The target was the bacterial protein Bll1572, possibly a single domain of it, and the binder was a 115-residue nanobody. Structures and changes in binding were all computed, not measured.

Target sequence: MITREELYELVWSAPMIKVAEKFDVSGSYLARVCTALRVPRPERGYWAKLAVGKAPKRPALPEPQPGDPIVWSRTDEL

Starting nanobody: EVQLVESGGGLVQTGDSLRLSCAASGSTSGIYQMAWFRQAPGKQRELVARVVVYLPPEYADFAKVRFTISRDTAKQTVYLQMSSLRPEDTAVYYCAVLKRSRYYWGQGTQVTVSS

In silico complex, binder last:
Amino acid sequence: MITREELYELVWSAPMIKVAEKFDVSGSYLARVCTALRVPRPERGYWAKLAVGKAPKRPALPEPQPGDPIVWSRTDEL
Amino acid sequence: EVQLVESGGGLVQTGDSLRLSCAASGSTSGIYQMAWFRQAPGKQRELVARVVVYLPPEYADFAKVRFTISRDTAKQTVYLQMSSLRPEDTAVYYCAVLKRSRYYWGQGTQVTVSS
């Protein structure tokens, strides 16, 4: 189980494929999890830009709306 | 602000081992990634290894077998154990932390491997 805040920090700290491997899901599935939790994620090319100091500013984590999921587990349905 | 101090570099011979250390101080809360990069003369800085909270370590191809990154969260310190060193490992090694889409860098520590 992981919170919105933890997922946000992870996806901005490591490539999506590496985070997805941790949870034994595909990168595309993890992208759907981020969408469902309203967690912004890096666009393609972010990690290359970060390596040379040209990465865009990461978006803020939006406030959850009433009824929004705030945790996720691999066993949850999307 | 976060400040990084590397240590452990030096001049060694081919086949030797070295252990680099990097201590982070200052505003260290919320740091998920710590990493080692290196830069040889005339080359671009390249990732050696990184460690991210909850994730297994990640290594560049040249480092996968010979280097081990580890982290002491209580001391906010990251280590790089380098084994079977080769002359092509000669570089300045930089500790880095990732905070808010920006790497913060240490001063670097020189590693020189003679043949």

Residues are numbered sequentially along each chain, without an antibody numbering scheme. The site was largely helical. One stretch, from Glu6 to Lys22, mixed charged side chains with the nonpolar Leu10, Ala14 and Val19. Another presented Tyr46, Trp47 and Leu50, followed by a loop ending at Arg58. The starting nanobody met the first stretch with its CDR1 and CDR2 loops and the second with CDR3.

## Design 1: positions 32 and 53

Tyrosine 32 to tryptophan in CDR1 and valine 53 to threonine in CDR2 gave predicted binding superior to that of the starting nanobody. Tyr32 had rested against the target's Glu9 and Leu10, and the larger indole ring also reached Glu6. Position 53 only grazed Leu10 in either form, while the binder's Tyr54 lost its contact with that leucine. Broader coverage of the helix may have helped, but the two replacements were not separated. Both were carried forward.

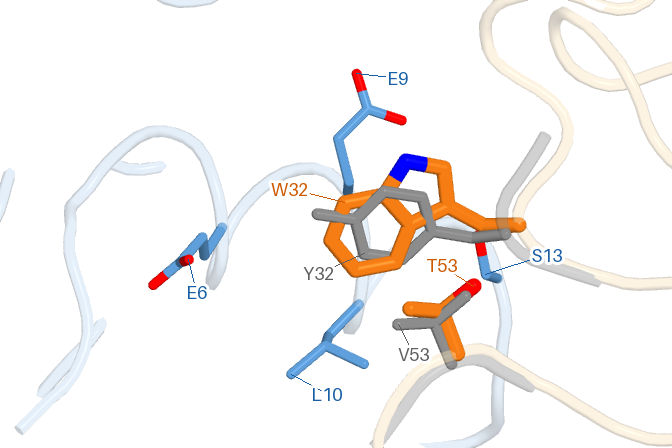
Tyrosine 32 to tryptophan and valine 53 to threonine, with old side chains gray, new ones orange, and the target's Glu6, Glu9, Leu10 and Ser13 blue. Dashes in these pictures mark polar contacts in a single prediction; the text counts only contacts that most of the models share.

## Design 2: positions 54 and 55

With tyrosine 54 to lysine and leucine 55 to aspartate in CDR2, predicted affinity decreased sharply. Tyr54 had hydrogen-bonded to the target's Glu6 and, through the backbone, to Lys22. Leu55 had lain against Leu10, Val19 and Lys22. The variant could not be placed reliably, which suggested that nearby opposite charges were no substitute for ring and nonpolar contacts. The pair was dropped.

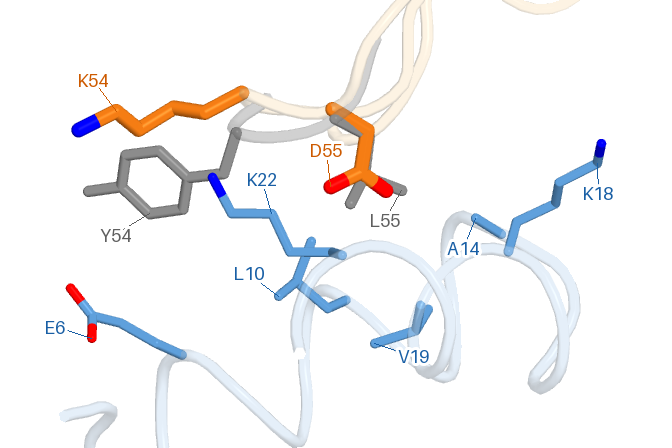
Tyrosine 54 to lysine and leucine 55 to aspartate, laid onto the earlier pose near the target's Glu6, Leu10, Val19 and Lys22.

## Design 3: position 100

After arginine 100 to aspartate in CDR3, the binder was predicted to bind more tightly. The arginine had made no consistent target contact, and the aspartate only brushed the target's Arg58. So marginal a contact explained little, although a negative charge plausibly suited this basic loop better than a positive one. Asp100 was retained.

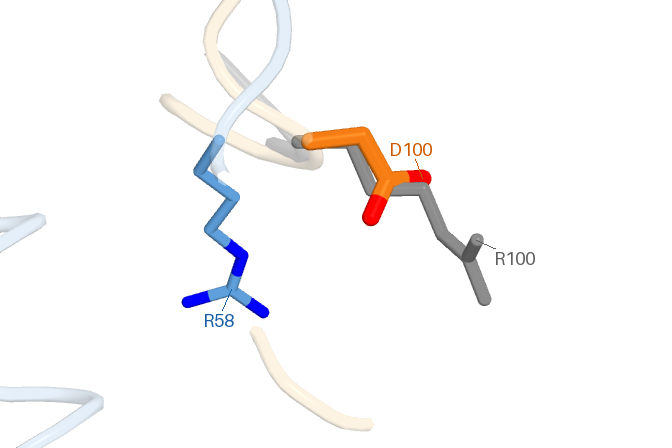
Arginine 100 to aspartate beside the target's Arg58.

## Design 4: position 32

Tryptophan 32 to glutamate worsened predicted affinity relative to design 3. The ring's contacts with the target's Glu6, Glu9 and Leu10 gave way to a salt bridge with Arg58 and a close approach to the like-charged Glu9. Elsewhere, some contacts formed, including one between the binder's Leu98 and the target's Trp47, but the binder's Ser101 lost its hydrogen bond to Tyr46. Repulsion and lost packing probably outweighed the gains, and Trp32 stayed.

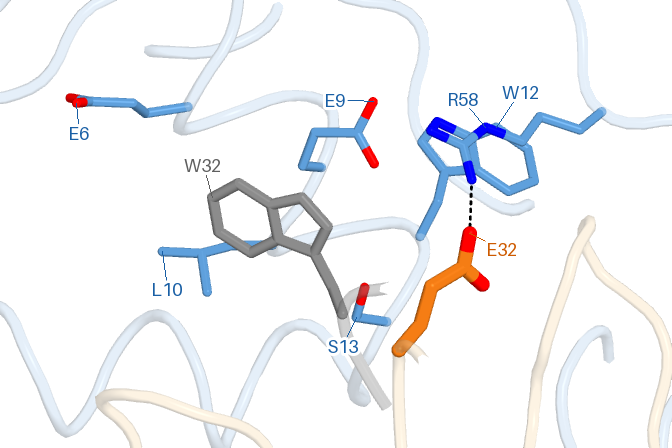
Tryptophan 32 to glutamate among the target's Glu6, Glu9, Leu10 and Arg58.

## Design 5: position 52

For the binder carrying valine 52 to histidine in CDR2, modelled association was strongly disfavored relative to the best design so far. Valine had fitted against the target's Ser13 and Ala14, whereas histidine yielded no dependable binding arrangement. A larger, more polar side chain may not have suited this close approach to two small residues. Valine was kept.

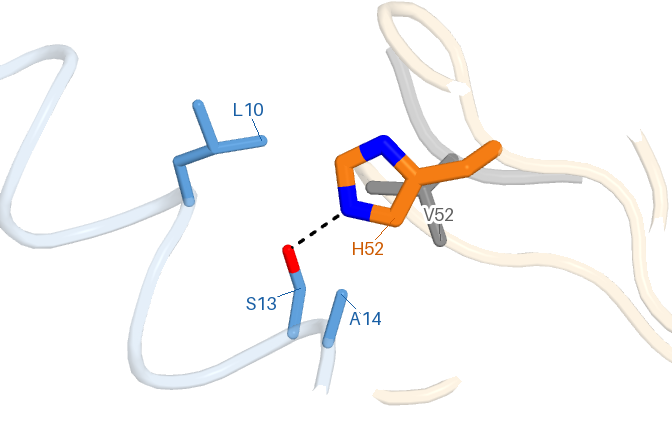
Valine 52 to histidine near the target's Leu10, Ser13 and Ala14.

## Design 6: position 55

Leucine 55 to glutamate produced a large loss of predicted affinity. Leucine had covered a patch formed by the target's Leu10, Val19 and Lys22, and with glutamate the binder's position became uncertain. Lysine has a hydrocarbon stem beneath its charged tip, so this patch was probably too nonpolar to repay stripping water from a carboxylate. The replacement was discarded.

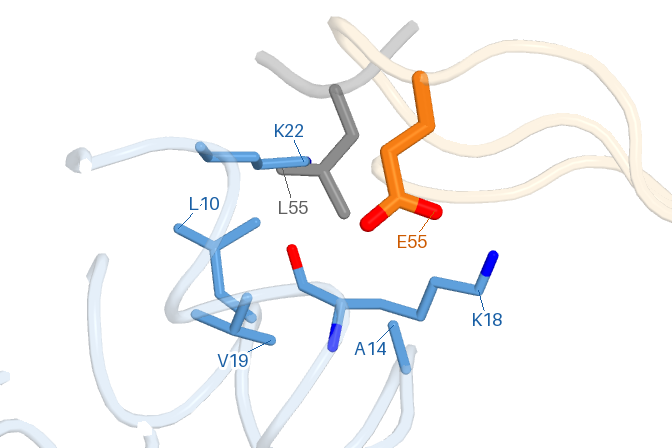
Leucine 55 to glutamate facing the target's Leu10, Val19 and Lys22.

## Design 7: position 102

The arginine 102 to tyrosine variant was indistinguishable from the best design so far in predicted binding. Both CDR3 side chains merely skimmed the target's Leu50, consistent with a peripheral position. The binder's Asp100 gained a salt bridge to the target's Arg58, without evident net benefit. Arg102 remained.

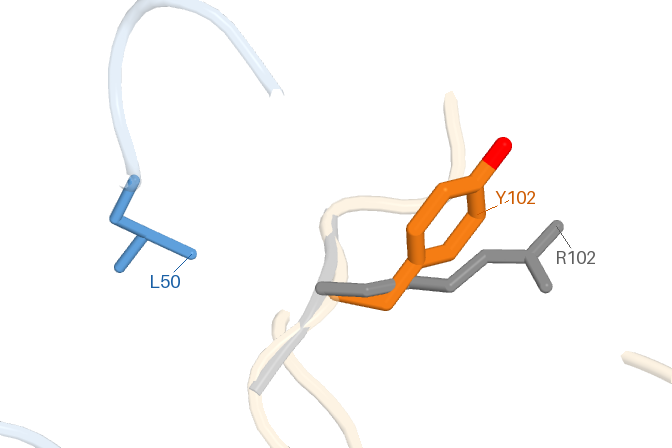
Arginine 102 to tyrosine near the target's Leu50.

## Design 8: positions 32 and 55

With tryptophan 32 to arginine and leucine 55 to aspartate, computed affinity fell steeply. Both original side chains had touched the target's Leu10, and no credible complex emerged without them. Given design 6, the acid at position 55 might have been enough to cause this, leaving the effect of arginine unresolved. Neither was adopted.

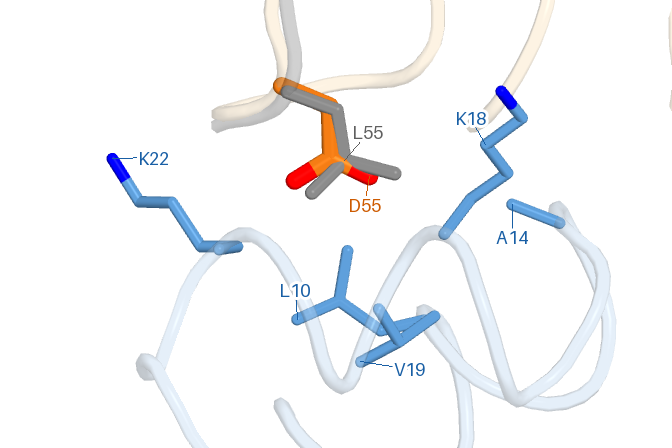
Leucine 55 to aspartate, laid onto the earlier pose near the target's Leu10, Val19 and Lys22.

## Design 9: positions 58 and 98

After glutamate 58 to aspartate in CDR2 and leucine 98 to tyrosine in CDR3, the binder was expected to bind much more loosely. Asp58 turned a faint contact with the target's Lys18 into a salt bridge. Tyr98 kept the leucine's contacts with the target's Ser13 and Leu50 and added hydrogen bonds to Tyr46 and the Trp12 backbone. However, the binder's Ser101 lost its hydrogen bond and packing with Tyr46. The bulkier tyrosine may have displaced it, but the contacts did not account for so large a decline. Both replacements were set aside.

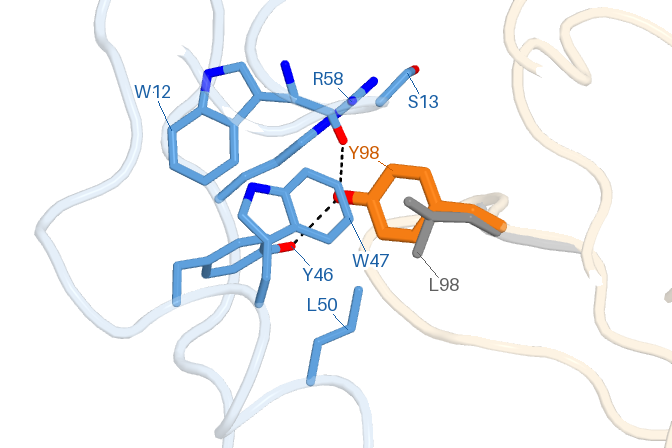
Leucine 98 to tyrosine among the target's Trp12, Ser13, Tyr46 and Leu50.

## Design 10: positions 32 and 101

Tryptophan 32 to asparagine together with serine 101 to leucine in CDR3 greatly worsened predicted affinity. Ser101 had hydrogen-bonded to the target's Tyr46 and Arg58 backbone and rested against Lys57. Leucine has no hydroxyl for such bonds, and asparagine offers far less packing surface than tryptophan. Either loss could have left the complex as poorly defined as it was, and neither replacement was kept.

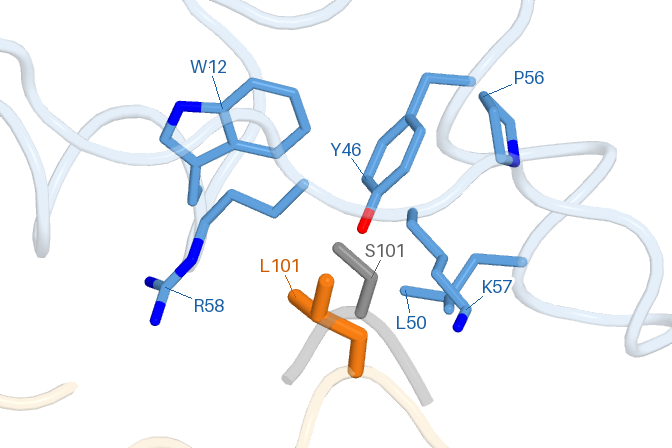
Serine 101 to leucine near the target's Tyr46, Pro56, Lys57 and Arg58.

## Design 11: position 33

For the binder carrying glutamine 33 to asparagine in CDR1, modelled association was favored over design 3. The amide, one carbon shorter, preserved the hydrogen bond to the target's Ser13 backbone. The binder's Leu98 gained contact with the target's Trp47 and its Ser101 bonded to the Pro56 backbone, although Leu55 lost contact with Val19. The shorter link may have let CDR3 settle more snugly. This became the best design so far.

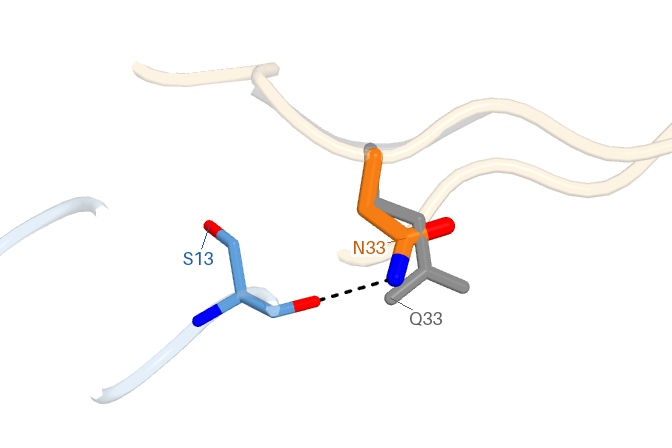
Glutamine 33 to asparagine beside the target's Ser13.

## Design 12: positions 54 and 58

Tyrosine 54 to glutamate with glutamate 58 to tyrosine brought a large predicted loss against design 11, and no trustworthy placement. The binder's Glu58 had no stable contact at this stage, whereas Tyr54 had bridged the target's Glu6 and Lys22. Removing that ring and putting an acid near Glu6 offered a plausible cause, although it was not isolated. The pair was discarded.

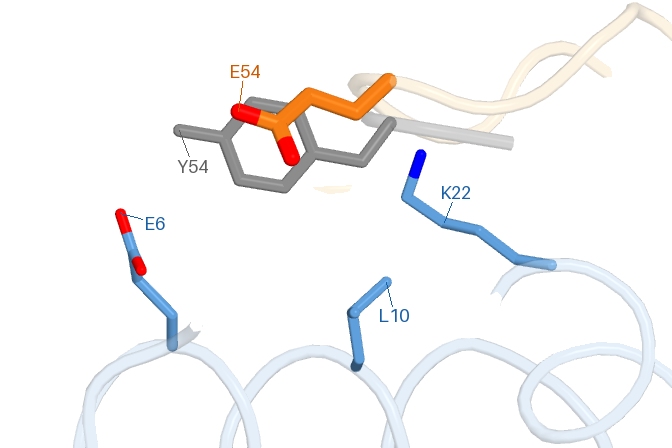
Tyrosine 54 to glutamate, laid onto the earlier pose near the target's Glu6, Leu10 and Lys22.

## Design 13: position 54

The tyrosine 54 to proline variant was far inferior to the best design so far in predicted binding, and its orientation on the target was unresolved. Proline lacks the aromatic ring and hydroxyl that had engaged the target's Glu6 and Lys22, and it also constrains the backbone. All three replacements tried here removed that ring and hydroxyl, suggesting a common cause. Tyr54 stayed.

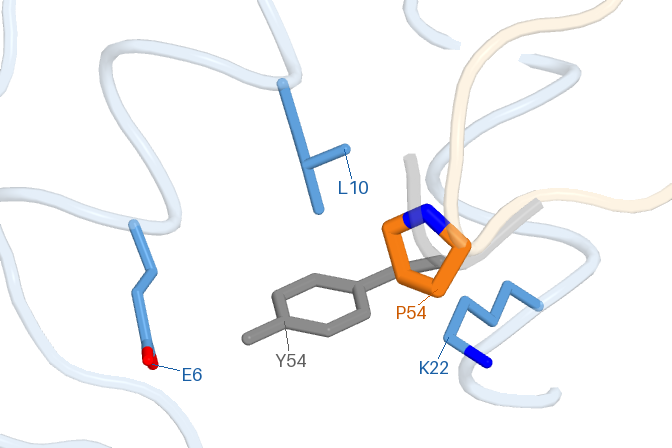
Tyrosine 54 to proline near the target's Glu6, Leu10 and Lys22.

## Design 14: position 53

With threonine 53 to isoleucine, predicted affinity was maintained. Both side chains made only glancing contact with the target's Leu10, although the binder's Tyr54 no longer rested against Lys22. The threonine hydroxyl therefore appeared unimportant for binding. With no gain, Thr53 was left in place.

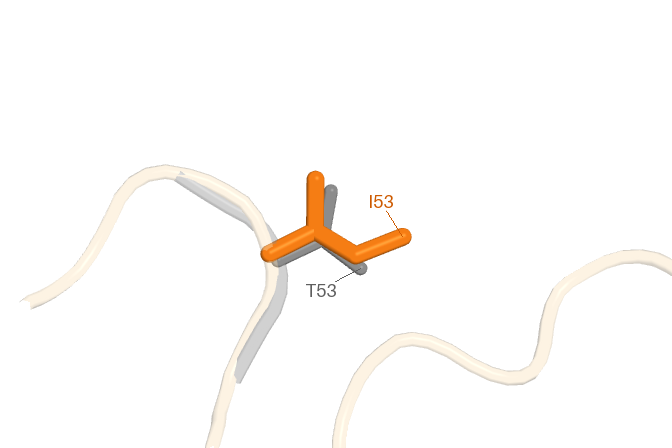
Threonine 53 to isoleucine, with no target residue close enough to be drawn.

## Design 15: position 103

After tyrosine 103 to phenylalanine in CDR3, the binder was predicted to bind as before. Either ring lay against the target's Leu50, suggesting that this nonpolar contact had no need of the hydroxyl. Tyrosine was retained.

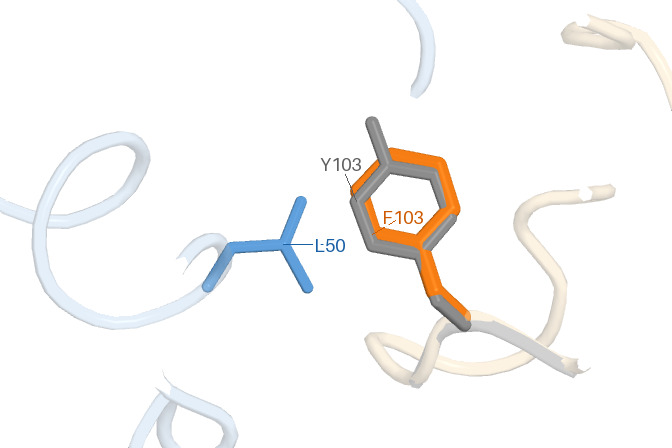
Tyrosine 103 to phenylalanine against the target's Leu50.

## Design 16: position 52

Valine 52 to glutamine severely worsened predicted affinity. In place of valine's fit against the target's Ser13 and Ala14, no convincing interface formed. Flexible glutamine thus fared like histidine, pointing to excess size, polarity or both. Val52 remained.

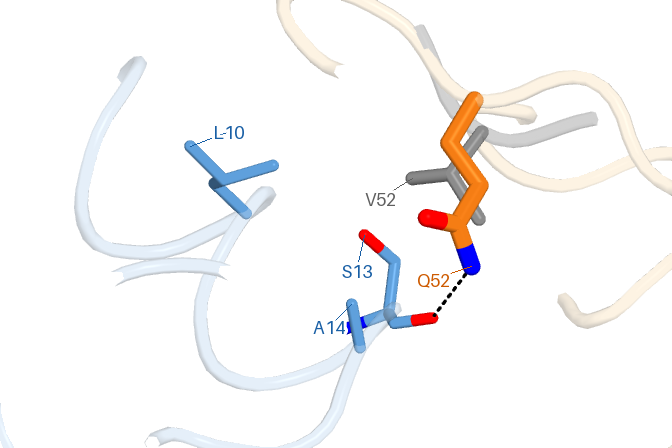
Valine 52 to glutamine near the target's Leu10, Ser13 and Ala14.

## Design 17: position 30

For the binder carrying glycine 30 to arginine in CDR1, modelled association was on par with the best design so far. Glycine had lightly touched the target's Glu9, and arginine found no lasting partner despite the acids nearby, perhaps remaining in solvent. The binder's Val52 and Tyr54 lost packing with the target's Ala14 and Lys22, respectively, at no apparent cost. The replacement was not adopted.

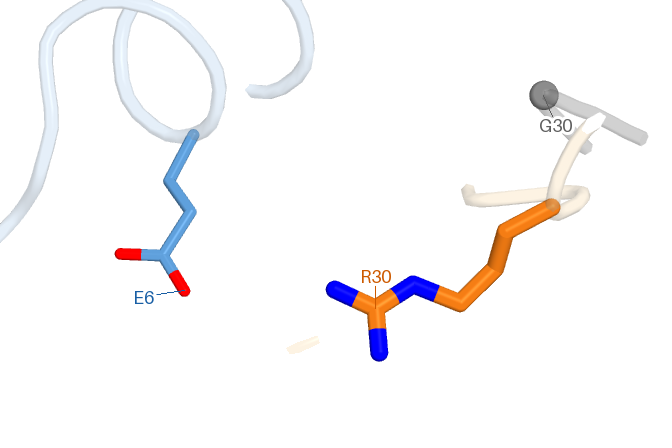
Glycine 30 to arginine near the target's Glu6.

## The final design

Design 11 was the best overall, combining tyrosine 32 to tryptophan, glutamine 33 to asparagine, valine 53 to threonine and arginine 100 to aspartate. Its interface was modelled with confidence, and its predicted binding was far better than that of the starting nanobody.

Final sequence: EVQLVESGGGLVQTGDSLRLSCAASGSTSGIWNMAWFRQAPGKQRELVARVVTYLPPEYADFAKVRFTISRDTAKQTVYLQMSSLRPEDTAVYYCAVLKDSRYYWGQGTQVTVSS

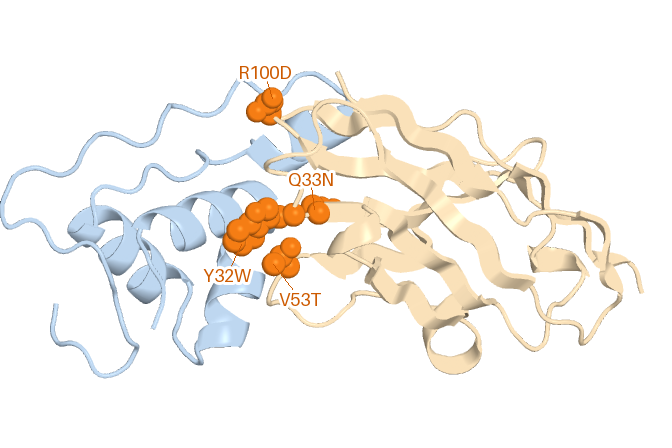
The final complex, with the target pale blue, the binder pale orange, and side chains that differ from the start as orange spheres.

## What the predictions favored

Against the target's first stretch, the predictions favored shape and nonpolar coverage. The binder was best served by a large aromatic ring at position 32 over Glu6, Glu9 and Leu10, a short amide at 33 bonded to the Ser13 backbone, and a compact nonpolar side chain at 52 against Ser13 and Ala14. They also favored tyrosine at 54, spanning Glu6 and Lys22, and leucine at 55 against Leu10 and Lys22.

In CDR3, the favored arrangement placed Leu98 against the target's Trp47 and Leu50, an aromatic ring at 103 against Leu50, and an acid at 100 near Arg58. The small hydroxyl side chain of Ser101 bonded to Tyr46 and the target's loop backbone, although positions 98 and 101 were varied only alongside others. Positions 30, 53 and 102 tolerated the replacements tried.

The predictions argued against acids at 32 or 55, larger polar residues at 52, and giving up the tyrosine at 54. They also cautioned against trading established contacts for charge pairs, since no new salt bridge was accompanied by a gain in predicted affinity.